# Sequential redesign of a minibinder against a winged helix-turn-helix domain

The target was a bacterial winged helix-turn-helix domain-containing protein.

Target sequence: MQYLEEYVYQKIWSELSDTDRNVLFALEGKEEMKIKDLRDKINMSSSLFSTYRDRLEKKGLIDTSKYGFIGLLLPRFSNFVEKQR

Starting binder: SYSNLVDESGIYRVIARFKGEIYRLLLKVEIEEVKEGNYKKVRVRDLTTGEVVTKYLDEDDQKLDLKDAFISLMDVEDEDDVEVLSVENIEN

A model of the two together, with the target as the first chain:
């Protein structure tokens, strides 16, 4: 099961755009970060960020259930993202 | 004249170039102010297909760029592939 999970993460990662990846990198593995702080860190408008929020949420990669906050949904994917730096 | 940035509900005709092709969309934009957190929730409906996407606009930046709606509706991989050519508000 471990090998299948890593394969799935590699597959997902290969399908992400550079902007998708930059959003994930900017989270720094956090389970909770203020969206405004993230947007300021990568200099992204609210309108454009909403697009990538939707994309990453549909893929199950981020948690946005708390208003105004964003975080990585899965700790194991967080470790995977940090290895991709 | 036109702007991609909208802050009013309405019906907008959007013409965009994407990977060499011209797309003509008719988009109904509905803006809801959410006082909890002072943000705007925006629904964009493609009136030809019926597809709806939802956008969230933070307190500090509350204008929708219709390019970003196009990206979501067309499932565009790279935002740089899209050029909006015109936007027309057709609802009074």
């Amino acid at each position: 099961m471990q090998y299948l999970e890593e394969y799935v993460y590699q597959k997902i990662w290969s399908e992400l755009s550079d902007t998708d990846r930059n959003v994930l990198f900017a989270l720094e593995g956090k389970e909770e970060m203020k969206i405004k702080d993230l947007r300021d860190k990568i200099n992204m408008s609210s309108s454009l960020f909403s697009t990538y929020r939707d994309r990453l949420e549909k893929k199950g990669l981020i948690d946005t259930s708390k208003y105004g906050f964003i975080g990585l949904l899965l700790p194991r994917f967080s470790n995977f993202v940090e290895k991709q730096r | 004249s036109y702007s991609n940035l909208v802050d009013e509900s309405g019906i907008y005709r959007v013409i965009a170039r994407f990977k060499g092709e011209i797309y003509r969309l008719l988009l109904k934009v509905e803006i809801e102010e959410v006082k909890e957190g002072n943000y705007k929730k925006v629904r964009v409906r493609d009136l030809t297909t019926g597809e709806v996407v939802t956008k969230y606009l933070d307190e500090d930046d509350q204008k929708l760029d219709l390019k970003d709606a196009f990206i979501s509706l067309m499932d565009v991989e790279d935002e740089d592939d899209v050029e909006v050519l015109s936007v027309e508000n057709i609802e009074n």

Every structure and every binding outcome described here was computed by a model; none was measured.

## Round 1: Lys55→His, Tyr56→Trp, Leu57→Phe

With Lys55→His, Tyr56→Trp and Leu57→Phe introduced into the binder, binding to the target was predicted to weaken greatly, so the starting design remained the running best. These neighbors lie on the binder's fourth strand. Lys55 had packed against target Ser50 and hydrogen-bonded to Thr51, Tyr56 had packed on Arg53 and held Ser50 through its backbone, and Leu57 had rested on Ser47. The model could not place the new binder reliably, so the contacts do not show which substitution was at fault.

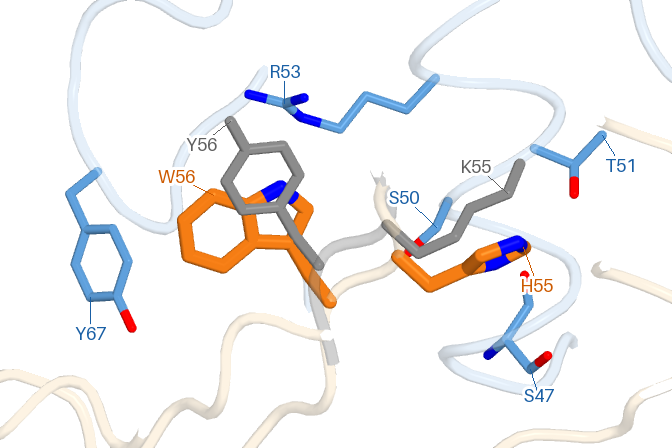
Close-up of Tyr56→Trp and Lys55→His near target Ser47, Ser50, Thr51, Arg53 and Tyr67, with the old side chains gray, the new ones orange and the target's residues blue. These views use one predicted model apiece and draw its polar contacts as dashes; the text counts only contacts that most of the models share.

## Round 2: Lys55→His, Tyr56→Trp, Lys63→Glu, Glu77→Lys

The binder bearing Lys55→His, Tyr56→Trp, Lys63→Glu and Glu77→Lys was predicted to stick to the target better than the starting design, and all four substitutions were carried forward. His55 made only light contact with Ser47, Ser50 and Thr51, while Trp56 kept both of tyrosine's contacts. Loop residue 63 stayed at the edge of Ser47. Lys77, in a loop after the first helix, kept its backbone hydrogen bond to Arg55 and added packing on Ser17, perhaps because lysine is longer than glutamate. The gain belongs to the set, not to any one member.

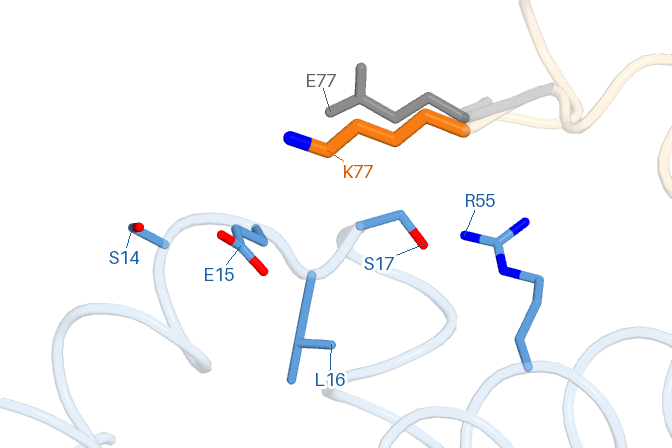
Close-up of Glu77→Lys beside target Ser14, Glu15, Leu16, Ser17 and Arg55.

## Round 3: Asp58→Glu, Leu64→Asn, Lys77→Glu, Glu79→Ser

Against the target, the Asp58→Glu, Leu64→Asn, Lys77→Glu, Glu79→Ser form was predicted to perform far worse than the running best, which was kept. On strand 4, Glu58 preserved the salt bridge with Arg39 but lost Asp58's contacts with Ser46. Residue 64 touched Ser47 lightly, as before. Glu77 gave up packing on Ser17, and Ser79 lost glutamate's side-chain hydrogen bonds to Thr19 and Tyr52. The shorter, uncharged serine probably could not replace them, though the four effects cannot be separated.

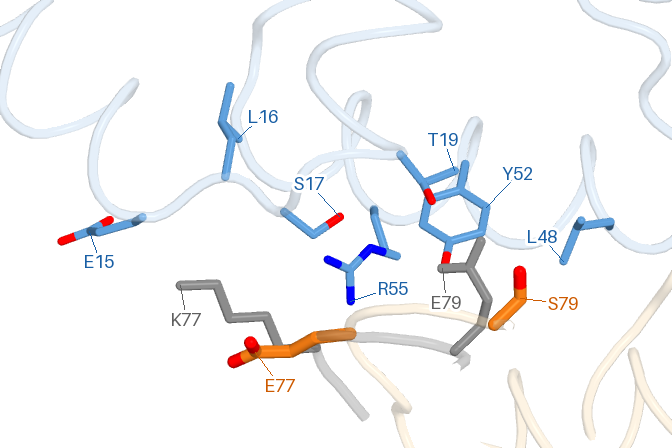
Close-up of Lys77→Glu and Glu79→Ser near target Glu15, Leu16, Ser17, Thr19, Leu48, Tyr52 and Arg55.

## Round 4: His55→Lys, Trp56→Tyr, Leu64→Phe

Carrying His55→Lys, Trp56→Tyr and Leu64→Phe, the binder was probably a far weaker one than the running best, so none was retained. The first two restored the starting residues on strand 4, and the third enlarged a loop side chain at the margin of target Ser47. Before the change, His55 lightly touched Ser47, Ser50 and Thr51, and Trp56 lay on Arg53. No dependable placement emerged afterwards, and the contacts leave the cause open.

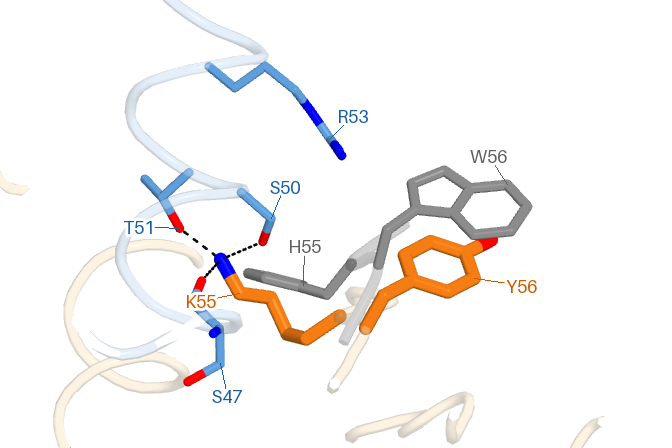
Close-up of His55→Lys and Trp56→Tyr near target Ser47, Ser50, Thr51 and Arg53.

## Round 5: Leu57→Tyr, Asp58→Asn, Glu63→Met

With Leu57→Tyr, Asp58→Asn and Glu63→Met in the binder, binding was predicted to weaken greatly, and the running best stood. Leu57 had packed on Ser46 and Ser47, Asp58 had formed a salt bridge with Arg39 as well as contacts with Ser46, and Glu63 had merely grazed Ser47. Asparagine has no charge to offer Arg39, which may have contributed. With the binder's position uncertain, the share of each substitution is unknown.

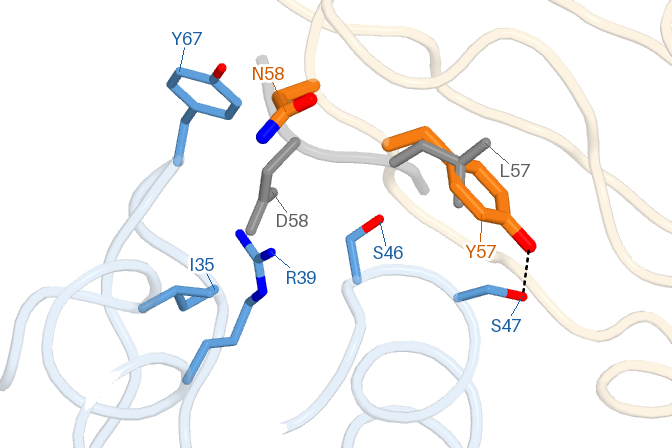
Close-up of Asp58→Asn and Leu57→Tyr near target Ile35, Arg39, Ser46, Ser47 and Tyr67.

## Round 6: Tyr39→Val, Leu57→Phe, Ser72→Gly

The binder bearing Tyr39→Val, Leu57→Phe and Ser72→Gly was predicted to stick to the target better than the running best, and it took that place. Val39, on strand 3, still packed on target Tyr67. Phe57 covered Ser46 and Ser47 and also reached Ser50, plausibly because its ring is larger than leucine's side chain. Gly72, on the first helix, lost serine's hydrogen bond to Thr51. Elsewhere, His55 gained a hydrogen bond to Ser50, while Asp58 exchanged its Arg39 salt bridge for one with Lys36. The three substitutions share the credit.

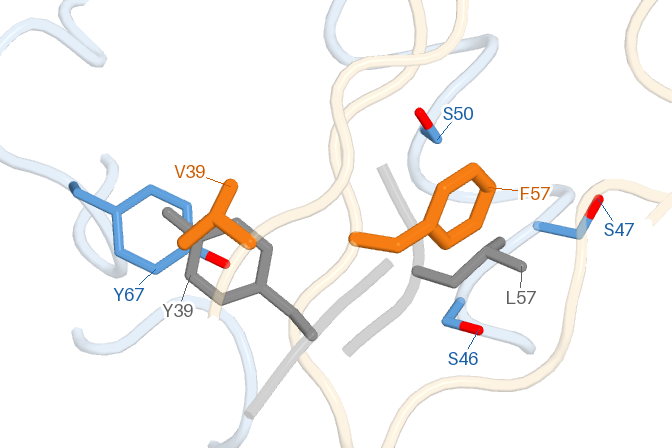
Close-up of Leu57→Phe and Tyr39→Val near target Ser46, Ser47, Ser50 and Tyr67.

## Round 7: Phe57→Thr, Asp65→Asn

Against the target, the Phe57→Thr, Asp65→Asn form was predicted to perform far worse than the running best, and neither substitution was kept. Phe57 had packed on three serines, at 46, 47 and 50; Thr57 only skimmed Ser46. Loop residue 65 kept its backbone hydrogen bond to Ser47. The visible loss was therefore at position 57, where threonine is probably too small to cover the same surface, although a hidden cost of Asn65 cannot be excluded.

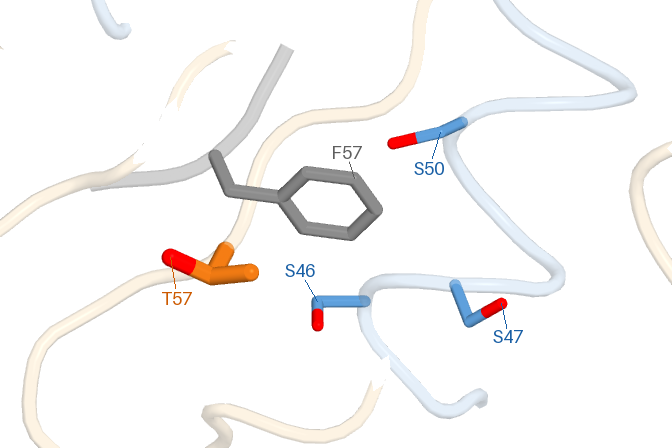
Close-up of Phe57→Thr beside target Ser46, Ser47 and Ser50.

## Round 8: Trp56→Tyr, Asp58→Met, Leu64→Asn, Asp68→Ser

Carrying Trp56→Tyr, Asp58→Met, Leu64→Asn and Asp68→Ser, the binder was probably far weaker than the running best, which went forward unchanged. Tyr56 reproduced tryptophan's contacts, and residue 64 still only brushed Ser47. Met58 packed on Tyr67 and Gly68 but lost the salt bridge with Lys36, as an uncharged side chain must. On the first helix, Ser68 kept its side-chain hydrogen bond to the backbone of Leu48 but lost the bond to Ser47 and the packing on Leu48. Both aspartate losses are plausible contributors.

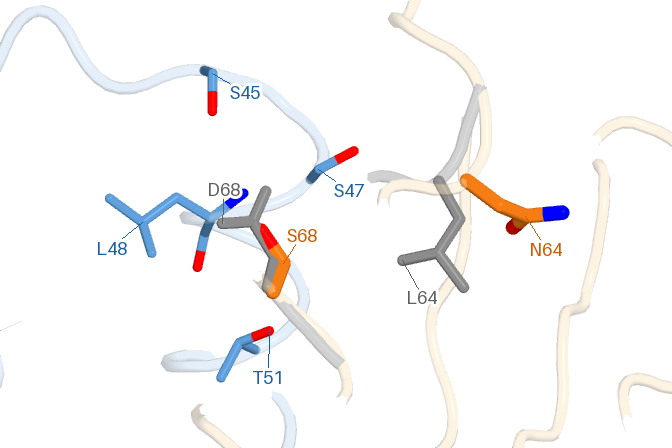
Close-up of Asp68→Ser and Leu64→Asn near target Ser45, Ser47, Leu48 and Thr51.

## Round 9: His55→Pro, Asp68→His, Gly72→Glu, Glu79→Gln

With His55→Pro, Asp68→His, Gly72→Glu and Glu79→Gln introduced, binding to the target was predicted to weaken greatly, and all four were dropped. His55 had hydrogen-bonded to Ser50 and packed on Ser50 and Thr51. Asp68 had bonded to Ser47 and Leu48, and Glu79 to Thr19 and Tyr52; Gly72 had sat close to Thr51 with little contact. The altered binder had no trustworthy placement. Proline's rigidity may have disturbed strand 4, but any of the others could also have mattered.

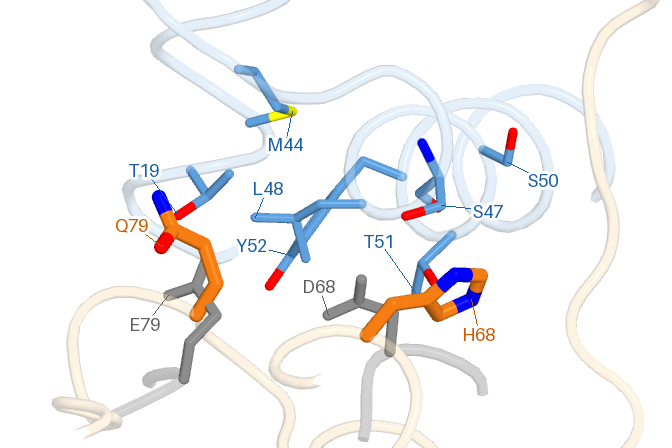
Close-up of Asp68→His and Glu79→Gln near target Thr19, Met44, Ser47, Leu48, Ser50, Thr51 and Tyr52.

## Round 10: Asp68→Glu, Glu79→Asp

The binder bearing Asp68→Glu and Glu79→Asp was predicted to stick to the target far worse than the running best, so both positions kept their earlier residues. Each substitution preserved the negative charge and altered only side-chain length. Asp68 had bonded to Ser47 and to the backbone of Leu48; Glu79 had bonded to Thr19 and Tyr52. The interface could not be modelled with confidence afterwards. Length probably matters at one or both positions, but this pair does not say which.

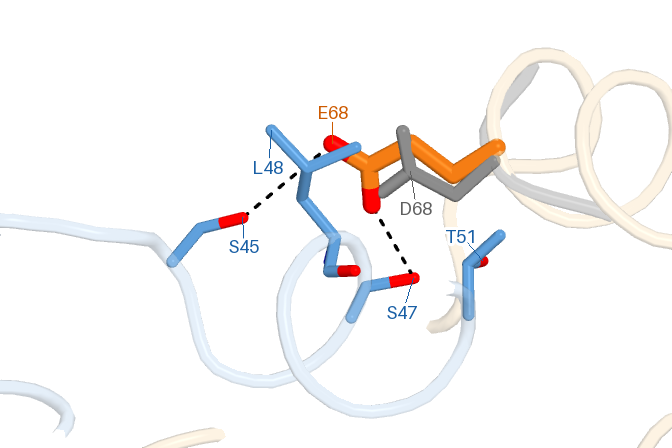
Close-up of Asp68→Glu near target Ser45, Ser47, Leu48 and Thr51.

## Round 11: Phe57→Ile, Glu63→Asp, Asp65→Leu, Glu79→Ala

Against the target, the Phe57→Ile, Glu63→Asp, Asp65→Leu, Glu79→Ala form was predicted to perform worse than the running best, and it was not adopted. Ile57 packed only on Ser47, losing Ser46 and Ser50. Residue 63 still made marginal contact with Ser47, and Leu65 kept the backbone hydrogen bond there. Ala79 lost glutamate's bonds to Thr19 and Tyr52. Smaller side chains at 57 and 79 probably left less to hold the target, but their costs cannot be divided.

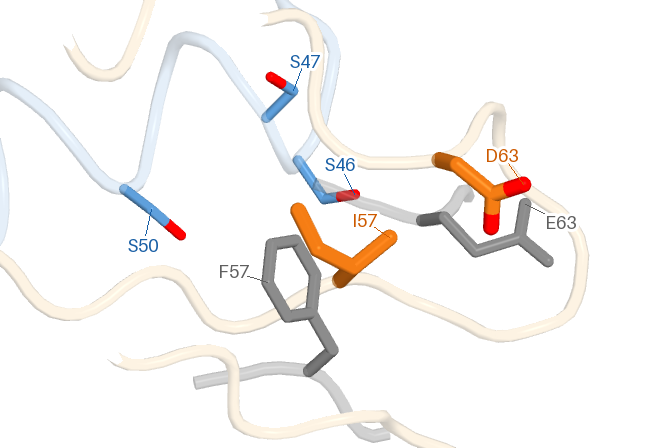
Close-up of Phe57→Ile and Glu63→Asp near target Ser46, Ser47 and Ser50.

## Round 12: Ile71→Leu, Asn89→Leu

Carrying Ile71→Leu and Asn89→Leu, the binder was probably stronger than the running best, and both substitutions were carried forward. On the first helix, Leu71 gave up isoleucine's packing on Thr51 and formed a backbone hydrogen bond to Arg55. Residue 89, on strand 5, had no steady contact with the target before or after. Meanwhile Asp58 moved its salt bridge from Lys36 to Arg53 and bonded to the backbone of Gly68. The contacts do not settle which substitution brought the gain.

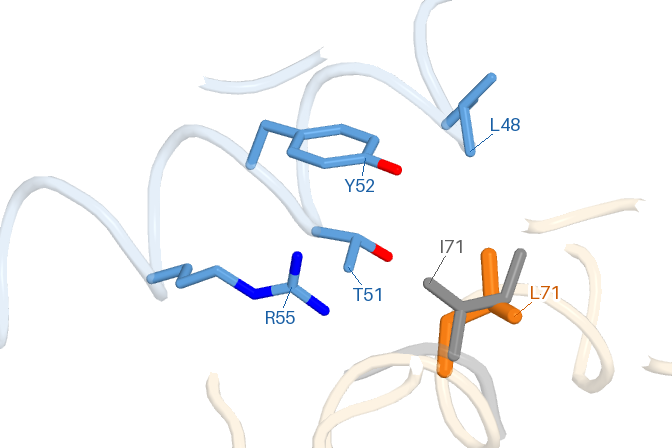
Close-up of Ile71→Leu near target Leu48, Thr51, Tyr52 and Arg55.

## Round 13: Val39→Tyr, Phe57→His, Asp58→Phe

With Val39→Tyr, Phe57→His and Asp58→Phe in the binder, binding was predicted to weaken greatly, and the running best was retained. Tyr39 still packed on Tyr67. His57 held only Ser47 of the three serines. Phe58 packed on Ile35 but lost aspartate's salt bridge with Arg53 and its bond to Gly68. An uncharged ring cannot pair with arginine, a likely part of the cost, alongside the reduced contact at 57.

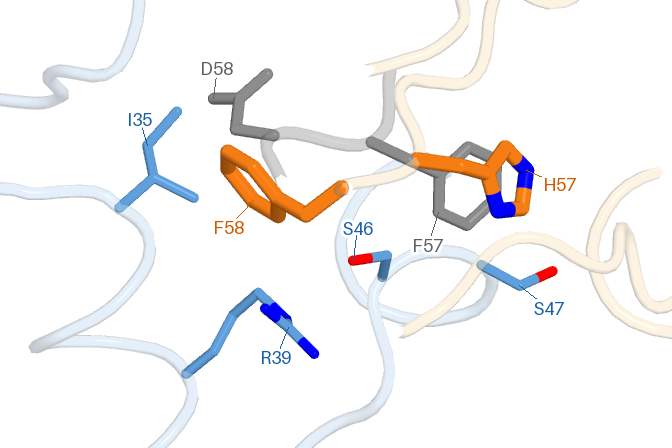
Close-up of Asp58→Phe and Phe57→His near target Ile35, Arg39, Ser46 and Ser47, with the old binder laid onto the new pose.

## Round 14: Lys35→Arg, Asp65→Glu, Ala69→Leu, Lys77→Ala

The binder bearing Lys35→Arg, Asp65→Glu, Ala69→Leu and Lys77→Ala was predicted to stick to the target far worse than the running best, and none of the four was kept. Lys35 had packed on Tyr67, Asp65 had held Ser47 through its backbone, and Ala69 had lain close to Thr51. Lys77 had packed on Ser17 and bonded to the backbone of Glu15, despite the like charge of nearby Arg55. Alanine is too short to repeat that reach, but without a reliable placement its share remains uncertain.

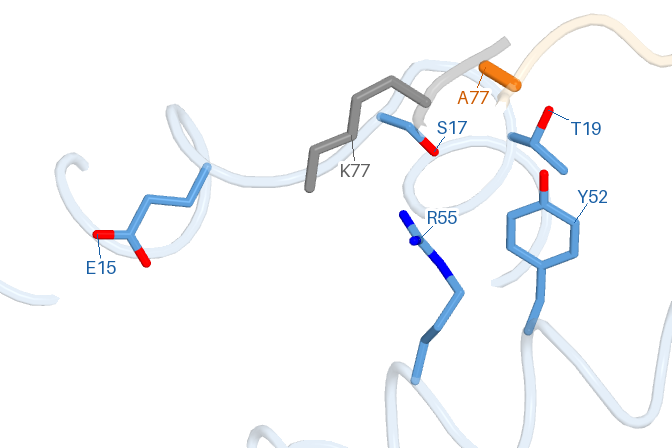
Close-up of Lys77→Ala near target Glu15, Ser17, Thr19, Tyr52 and Arg55.

## Round 15: Lys35→Phe, Phe57→Gln, Leu71→Ile, Lys77→Gln

Against the target, the Lys35→Phe, Phe57→Gln, Leu71→Ile, Lys77→Gln form was predicted to perform worse than the running best, which stood. Phe35 still packed on Tyr67. Gln57 lost all steady contact with the target, and Ile71 returned to packing on Thr51 without the backbone bond to Arg55. Gln77 kept Ser17 but lost Glu15. The clearest loss was at 57, where a polar, non-aromatic chain probably substitutes poorly for phenylalanine.

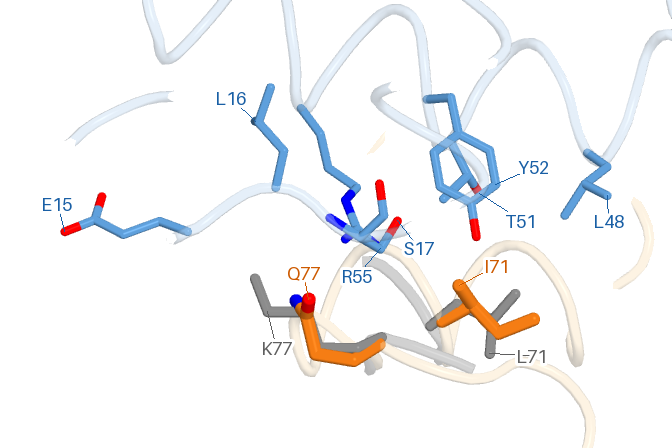
Close-up of Lys77→Gln and Leu71→Ile near target Glu15, Leu16, Ser17, Leu48, Thr51, Tyr52 and Arg55.

## Round 16: His55→Asp, Asp65→Glu, Ala69→Val, Leu71→Lys

Carrying His55→Asp, Asp65→Glu, Ala69→Val and Leu71→Lys, the binder was probably far weaker than the running best, so the earlier residues stayed. His55 had bonded to Ser50 and packed on Ser50 and Thr51; Leu71 had held Arg55 through its backbone. Lys71 would bring a positive charge towards Arg55, a possible source of repulsion. The model gave no secure placement, however, and the other three substitutions may have been equally costly.

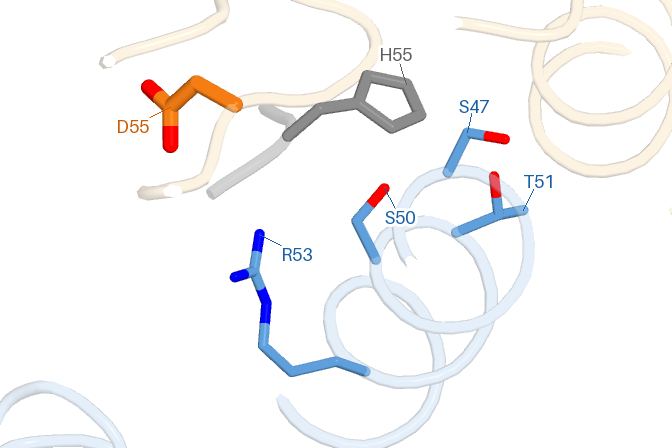
Close-up of His55→Asp near target Ser47, Ser50, Thr51 and Arg53.

## Round 17: Asp58→Gln, Asp68→Ile, Ala69→Ser

With Asp58→Gln, Asp68→Ile and Ala69→Ser introduced, binding was predicted to weaken greatly, and the running best was unchanged. Asp58 had paired with Arg53 and bonded to the backbone of Gly68, while Asp68 had bonded to Ser47 and Leu48. Ala69 had made only slight contact with Thr51. Both aspartates lost their charge at once, a probable handicap, but the new interface was too uncertain to separate them.

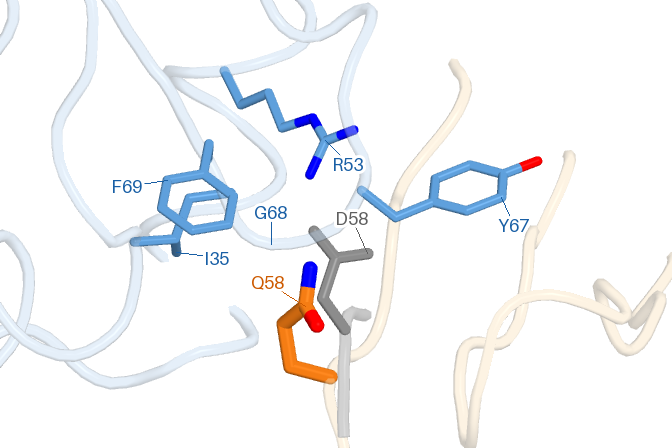
Close-up of Asp58→Gln near target Ile35, Arg53, Tyr67, Gly68 and Phe69, with the variant laid onto the earlier design's pose.

## Round 18: Thr54→Tyr, Asp68→Tyr

The binder bearing Thr54→Tyr and Asp68→Tyr was predicted to stick to the target far worse than the running best, and neither was adopted. Tyr54, on strand 4, touched Ser50 and Asp54 of the target as lightly as threonine had. Tyr68 still packed on Ser47 and Leu48 and kept its backbone bond to Thr51, but both side-chain hydrogen bonds were gone. Losing the compact, charged aspartate probably mattered, though Phe57 also lost Ser46 and Ser47, and Tyr54 may have played a part.

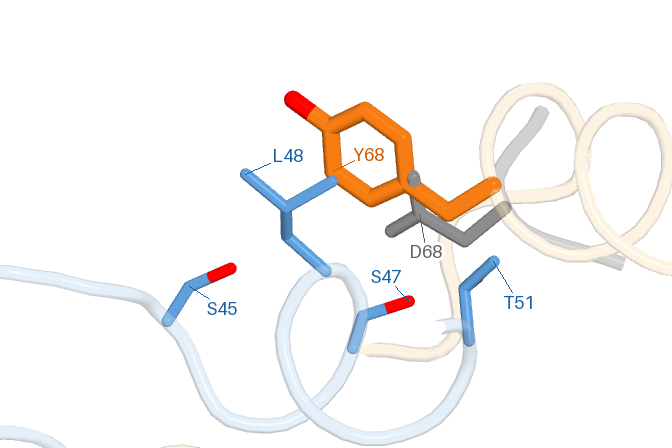
Close-up of Asp68→Tyr near target Ser45, Ser47, Leu48 and Thr51.

## The best design

The best design overall was the one from Round 12, predicted to bind far better than the starting binder. It carried Tyr39→Val, Lys55→His, Tyr56→Trp, Leu57→Phe, Lys63→Glu, Ile71→Leu, Ser72→Gly, Glu77→Lys and Asn89→Leu.

Final sequence: SYSNLVDESGIYRVIARFKGEIYRLLLKVEIEEVKEGNVKKVRVRDLTTGEVVTHWFDEDDQELDLKDAFLGLMDVKDEDDVEVLSVELIEN

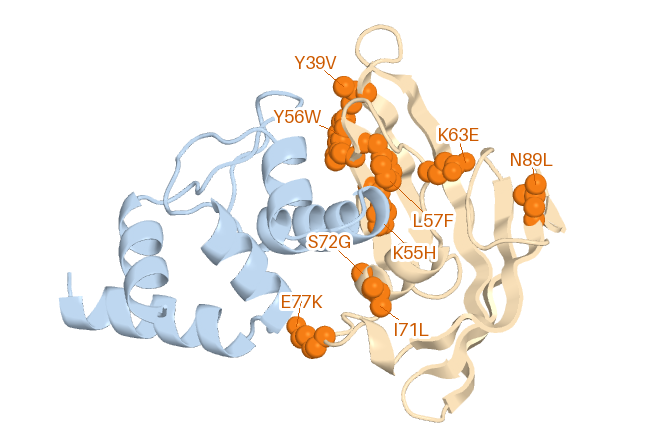
The whole final complex, with the target pale blue, the binder pale orange and the side chains that differ from the start shown as orange spheres.

## What this target favors in a binder

The predictions favor a binder whose fourth strand and first helix grip the target's serine-rich stretch, Ser46 to Thr51. Position 57 appears to need a large, nonpolar, aromatic side chain: phenylalanine covered three serines, whereas threonine, isoleucine, histidine and glutamine covered less, and tyrosine also fared badly. Phenylalanine nevertheless failed in its first combination, so its benefit depends on its surroundings.

Aspartate is favored at 58, near the target's basic residues, and at 68, against Ser47 and Leu48. Every replacement tried at either position, including glutamate, belonged to a far weaker set, though always with other changes. Glutamate at 79 is similarly favored for reaching Tyr52, with the same reservation.

Histidine at 55 and tryptophan at 56 suit the surface around Ser50 and Arg53; proline or aspartate at 55 is best avoided. A long lysine at 77 is favored near Ser17 and Glu15, and leucine at 71 near Arg55. Valine at 39 can serve against Tyr67, but tyrosine made that contact too. Since no substitution was tested alone, these preferences remain provisional, and the safest course is to change the two aspartates and Phe57 last.